# Editing an antibody Fv against UPF0102 protein HKBW3S34_00748

The target is UPF0102 protein HKBW3S34_00748 from *Candidatus* Hakubella thermalkaliphila.

Target sequence: MDMALSKGARGELLARQFLAQNGYTIIHTNYRCKIGEIDIIALRGETLSFVEVRSRYSSTVCHPLESVDWIKQWKIKRIAELFLSRNGKYGHLKVRFDIVTILQEGQRRTLQHIPDAFR

Starting Fv, numbered sequentially along each chain: VH: QVQLVQSGAEVKKPGASVKVSCRASGYTKNINFISWVRQAPGQGLEWMGWITLNSDEKDYSQKLQGRVTMTTDTSTNTVYMELRTLQSDDTAVYYCARQIAIFENNEFDFIFDVWGQGTTVTVSS VL: DVVMTQSPLSLPVTLGQPASISCRSSQSLLLSNGDNYLNWFQQGPGQSPRRLIYKASNRDSGVPDRFSGSGSGTDFTLKISRVEAEDVGVYYCMQNYDWPLTFGGGTKVEIK

All structures and binding effects are computational predictions, not experimental measurements.

## Light L31G+Y97S

Once light L31G+Y97S is in the starting sequence, the initial working design, predicted affinity is far lower. Light Leu31 (CDR-L1) originally packs against target Glu105 and Arg108, while light Tyr97 (CDR-L3) touches target Gly106 and forms a backbone hydrogen bond with Gln107. The variant has no reliable pose, plausibly because both smaller residues surrender packing surface.

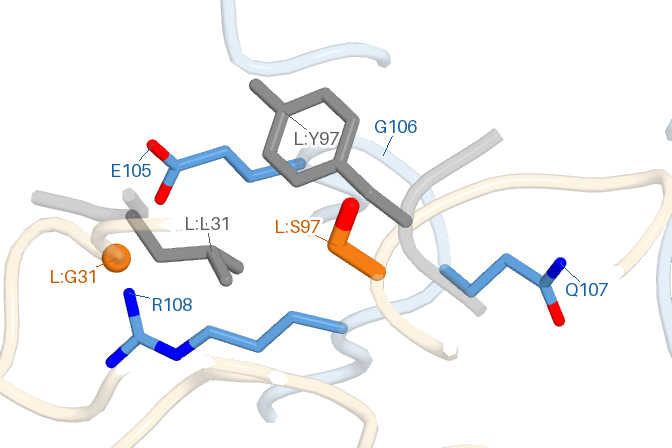
Light L31G+Y97S overlaid on the earlier pose near target Glu105 to Arg108, with old side chains gray, new ones orange and target residues blue. Throughout, dashed lines are the polar contacts of just the one model drawn; the description keeps to bonds found in a majority of the models.

## Heavy F103L+F108I

With heavy F103L+F108I, both in CDR-H3, predicted affinity worsens sharply. Heavy Phe103 normally contacts target Phe18 and Leu111. Heavy Phe108 lies against target Leu14, Gln17, Arg109 and Leu111, pairing its backbone with Arg109. No dependable complex emerges, so hydrophobicity alone may not replace at least one of these flat rings.

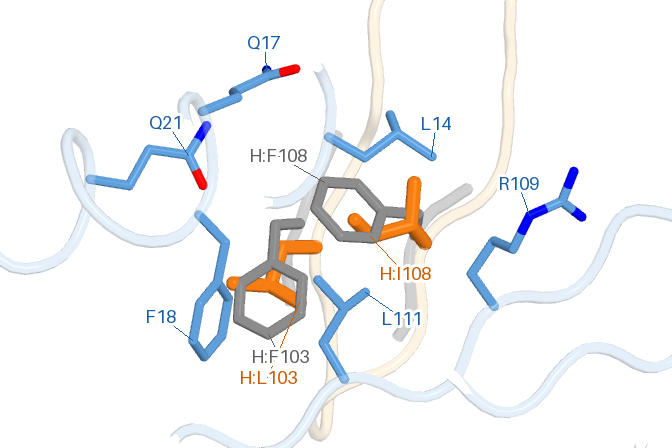
Heavy F103L+F108I with target Leu14, Phe18, Gln21 and Leu111.

## Heavy F108D + light N96G

The heavy F108D + light N96G variant is predicted to bind far less tightly than the working design. Its position on the target is uncertain. Aspartate puts a charge where the ring met target Leu14 and Leu111, which is probably costly. Glycine may also loosen CDR-L3, where light Asn96 makes a backbone hydrogen bond to target Gln107.

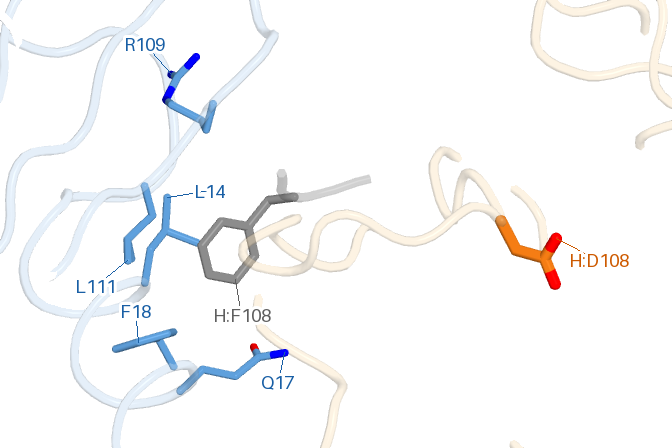
Heavy F108D overlaid on the earlier pose near target Leu14, Phe18 and Leu111.

## Heavy A101S + light L31Q

When heavy A101S + light L31Q is introduced, modelled binding weakens greatly. Heavy Ala101 (CDR-H3) bonds to target Gln17 through its backbone, which serine could also do. Glutamine replaces the compact, nonpolar light Leu31 beside target Glu105 and Arg108 with a flexible, polar chain. That seems the likelier problem, but there is no trustworthy pose to confirm it.

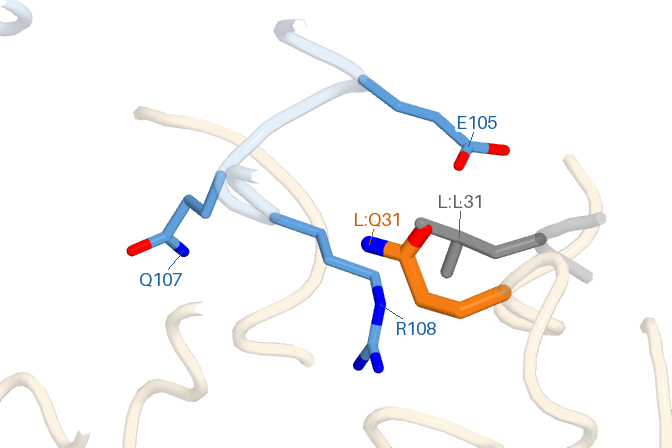
Light L31Q with target Glu105, Gln107 and Arg108.

## Heavy N30S+F110L

Prediction places heavy N30S+F110L far below the working design. Heavy Asn30 (CDR-H1) hydrogen-bonds to target Gln17, and heavy Phe110 (CDR-H3) rests against target Leu14 and Arg109. Both replacements are smaller and may fall short of these partners, although the variant cannot be placed with confidence.

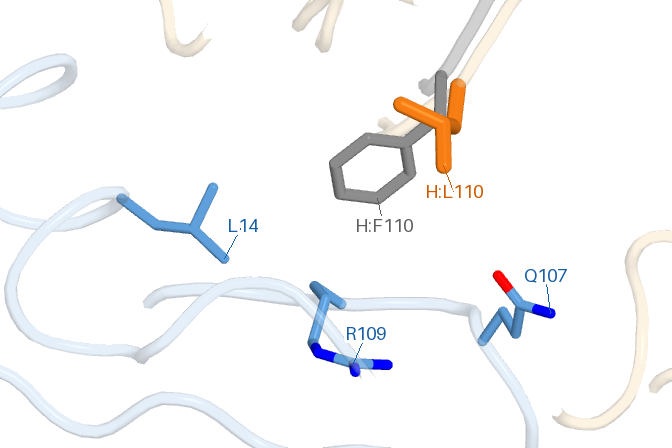
Heavy F110L overlaid on the earlier pose near target Leu14, Gln107 and Arg109.

## Heavy I31P+F108Y

Heavy I31P+F108Y is expected to lower affinity substantially. Heavy Ile31 (CDR-H1) covers Leu13, Leu14 and Gln17 on the target helix, with a backbone hydrogen bond to Gln17. Proline could distort this loop, while tyrosine adds a hydroxyl that may not fit near target Leu14 and Leu111. The binding geometry remains unresolved.

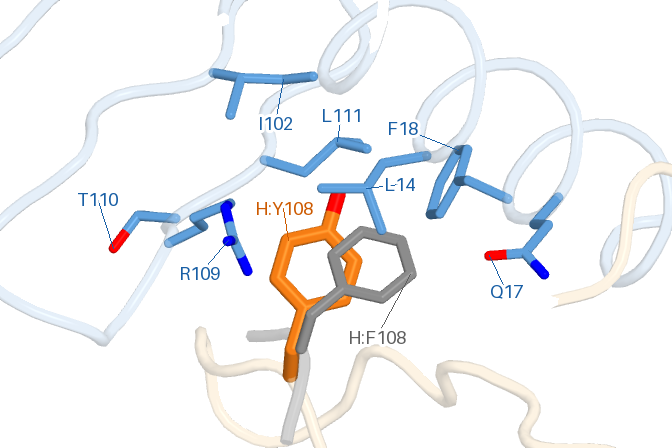
Heavy F108Y with target Leu14, Phe18, Ile102 and Leu111.

## Heavy N32Q+F103L

Once heavy N32Q+F103L is in the sequence, predicted affinity is higher, and this becomes the working design. Heavy position 32 (CDR-H1) has no stable target contact before or after. Heavy Leu103 keeps target Phe18 and exchanges Leu111 for Gln21, perhaps fitting the helix better. Heavy Asn30 loses its hydrogen bond to target Gln17.

Neither edit is isolated, but leucine is evidently tolerated here, which points to F108I as the likelier liability in heavy F103L+F108I.

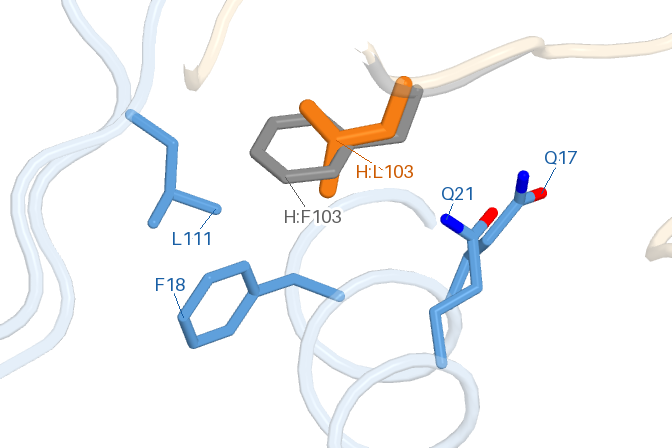
Heavy F103L with target Gln17, Phe18, Gln21 and Leu111.

## Heavy E57D+E107T

With heavy E57D+E107T, predicted affinity improves, and both edits join the working design. In CDR-H2, heavy Glu57 packs against target Arg10, whereas the shorter aspartate meets Ala9. In CDR-H3, heavy Glu107 forms a salt bridge with target Arg108 and touches Thr110. Threonine instead packs against Arg108 and hydrogen-bonds to Thr110. A short polar side chain may suit this strand better than a long charged one, though either edit could supply the gain.

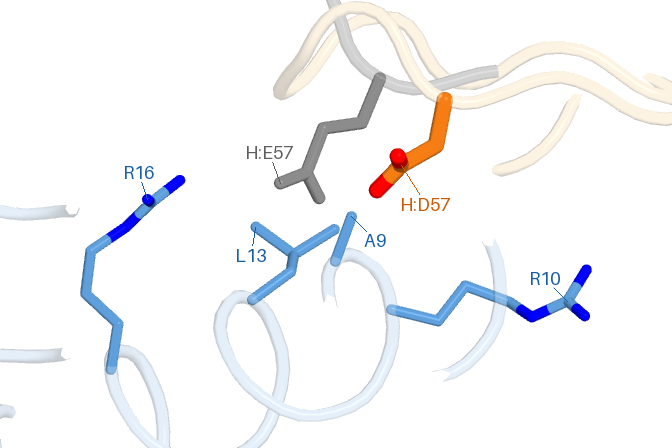
Heavy E57D with target Ala9, Arg10, Leu13 and Arg16.

## Heavy I100P + light N33D

The heavy I100P + light N33D variant is predicted to bind less tightly than the working design. Light Asp33 (CDR-L1) turns the asparagine's hydrogen bond with target Arg108 into a salt bridge. Heavy position 100 has no lasting target contact as either residue, but proline may reshape CDR-H3. Contacts around target Gln17 rearrange, and light Tyr37 and Tyr97 lose packing against target Gln107 and Gly106, respectively.

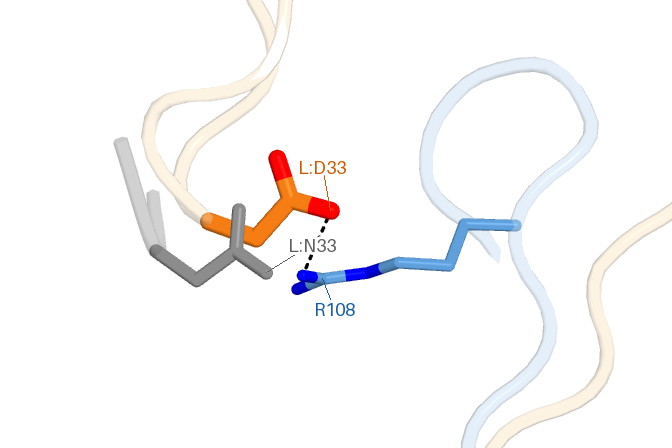
Light N33D with target Arg108.

## Heavy Q99S+F108V

When heavy Q99S+F108V is introduced, modelled binding is much weaker. Serine removes the marginal contact of heavy Gln99 (CDR-H3) with target Gln107. Heavy Val108 keeps target Leu14 and the backbone bond to Arg109, which it also packs against, but loses the ring's contacts with Gln17, Phe18 and Leu111. Heavy Thr107 also loses its bond to target Thr110. Valine appears too small to span helix and strand.

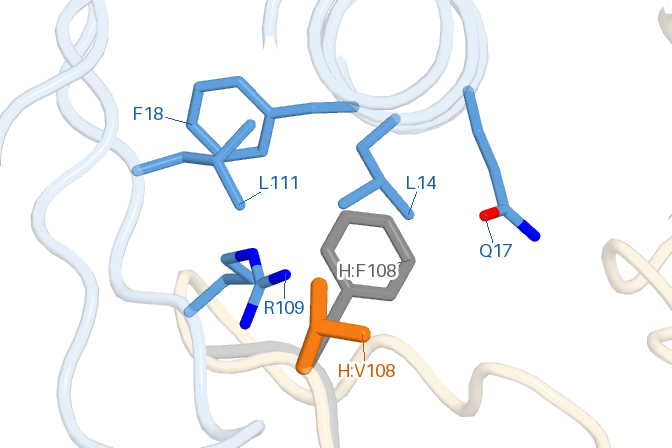
Heavy F108V with target Leu14, Gln17, Phe18, Arg109 and Leu111.

## Heavy T52I + light N33D

Prediction places heavy T52I + light N33D about level with the working design, and neither edit is kept. Heavy Thr52 (CDR-H2) only grazes target Leu13, while isoleucine packs against Ala9. Light Asp33 again forms a salt bridge with target Arg108, but light Tyr37 stops packing against that arginine and heavy Thr107 loses its bond to target Thr110. Gains and losses may cancel. Neither design containing this salt bridge shows a predicted benefit.

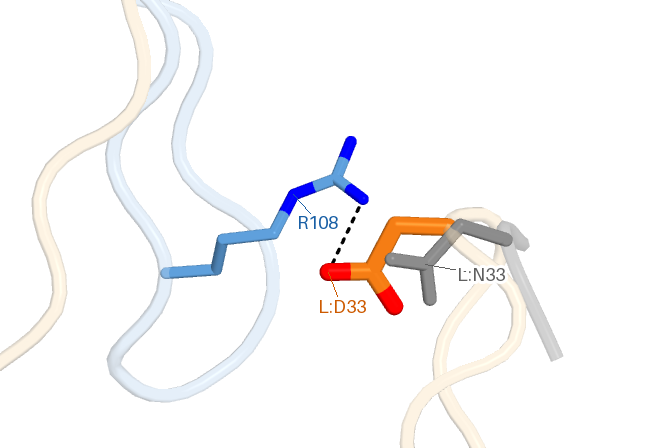
Light N33D with target Arg108.

## Heavy N54D + light L101V

Heavy N54D + light L101V is expected to lower affinity. Heavy Asn54 (CDR-H2) packs against target Leu13, whereas aspartate loses that contact and only brushes Arg16. Light position 101 (CDR-L3) remains at the margin of target Gln107, and light Tyr37 loses its packing there. A charge beside the target's leucine is a plausible cause, though it is not tested alone.

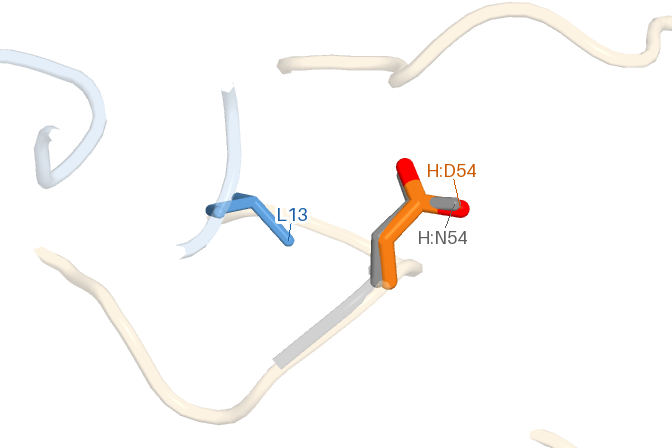
Heavy N54D with target Leu13.

## Heavy T107E+D109E

Once heavy T107E+D109E is in the sequence, predicted affinity is lower. Heavy Glu107 regains its salt bridge with target Arg108 but gives up threonine's hydrogen bond to Thr110. Nearby in CDR-H3, heavy Glu109 loses the aspartate's faint contact with target Arg108, and light Asn33 no longer hydrogen-bonds to that arginine. This fits a preference for threonine at heavy 107, although the second edit may contribute.

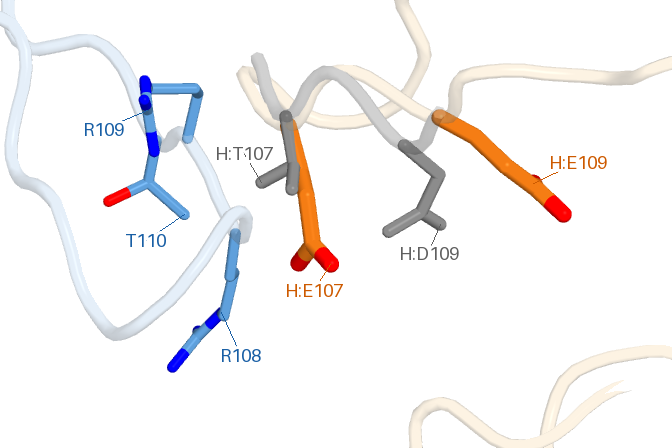
Heavy T107E+D109E with target Arg108, Arg109 and Thr110.

## Heavy F108N + light L101W

With heavy F108N + light L101W, predicted affinity worsens markedly. No credible pose is obtained. Asparagine is small and polar, and probably cannot replace the ring against target Leu14, Phe18 and Leu111. Tryptophan may also crowd a site where light Leu101 only skims target Gln107.

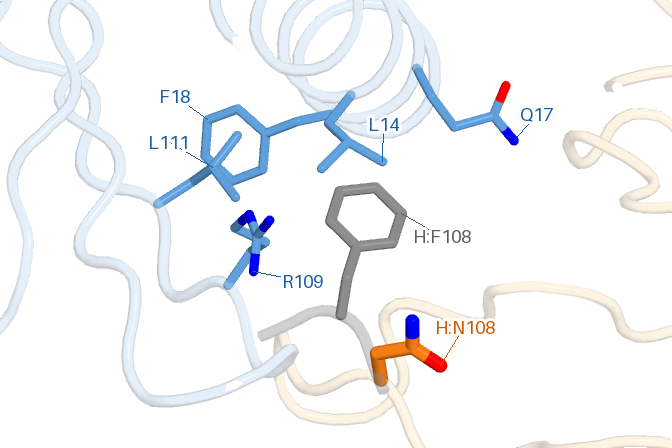
Heavy F108N overlaid on the earlier pose near target Leu14, Phe18 and Leu111.

## Heavy D59N + light L31Y

The heavy D59N + light L31Y variant is predicted to bind far less tightly than the working design. Its placement is unreliable. Heavy Asp59 (CDR-H2) has no persistent target contact, so suspicion falls on the tyrosine beside target Glu105 and Arg108. Glycine, glutamine and tyrosine at light 31 all accompany large predicted losses, suggesting a need for leucine's size and nonpolar shape.

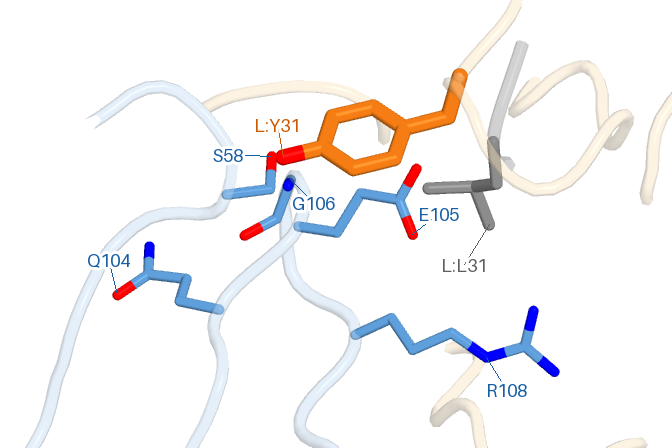
Light L31Y overlaid on the earlier pose near target Glu105, Gly106 and Arg108.

## The resulting design

The best design overall carries heavy N32Q+E57D+F103L+E107T and an unchanged light chain. It is predicted to bind far better than the starting Fv, with a confidently modelled interface.

Final sequence: VH: QVQLVQSGAEVKKPGASVKVSCRASGYTKNIQFISWVRQAPGQGLEWMGWITLNSDDKDYSQKLQGRVTMTTDTSTNTVYMELRTLQSDDTAVYYCARQIAILENNTFDFIFDVWGQGTTVTVSS VL: DVVMTQSPLSLPVTLGQPASISCRSSQSLLLSNGDNYLNWFQQGPGQSPRRLIYKASNRDSGVPDRFSGSGSGTDFTLKISRVEAEDVGVYYCMQNYDWPLTFGGGTKVEIK

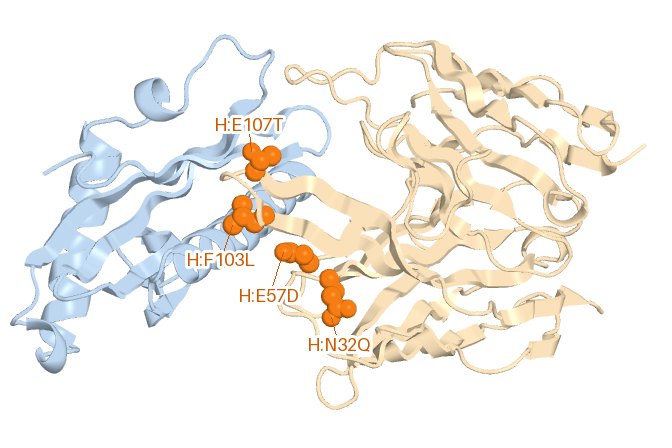
The final complex, with the target pale blue, the binder pale orange and side chains that differ from the start as orange spheres.

## What the target wants from a binder

The predictions favor nonpolar packing across the target's helix and neighboring strand. Heavy Phe108 is central, contacting target Leu14, Gln17, Phe18 and Leu111. Heavy Ile31, Leu103 and Phe110 extend the hydrophobic cover, and neutral heavy Asn54 meets target Leu13. Backbone bonds from heavy Asn106 and Phe108 to target Leu111 and Arg109 align CDR-H3 with the strand.

Around target Glu105 to Thr110, the predictions favor leucine at light 31, tyrosines at light 37 and 97, and neutral hydrogen-bonding side chains at light Ser32, light Asn33 and heavy Thr107. Light Asn96 and Tyr97 hold target Gln107 through their backbones.

The changes to avoid are replacing heavy Phe108 or light Leu31 and, more tentatively, shrinking heavy Phe110 or light Tyr97, adding proline to the heavy loops, or placing an acid beside target Leu13. Designs that add a salt bridge to target Arg108 bring no predicted gain. Because every design pairs edits, these single-position preferences remain inferences.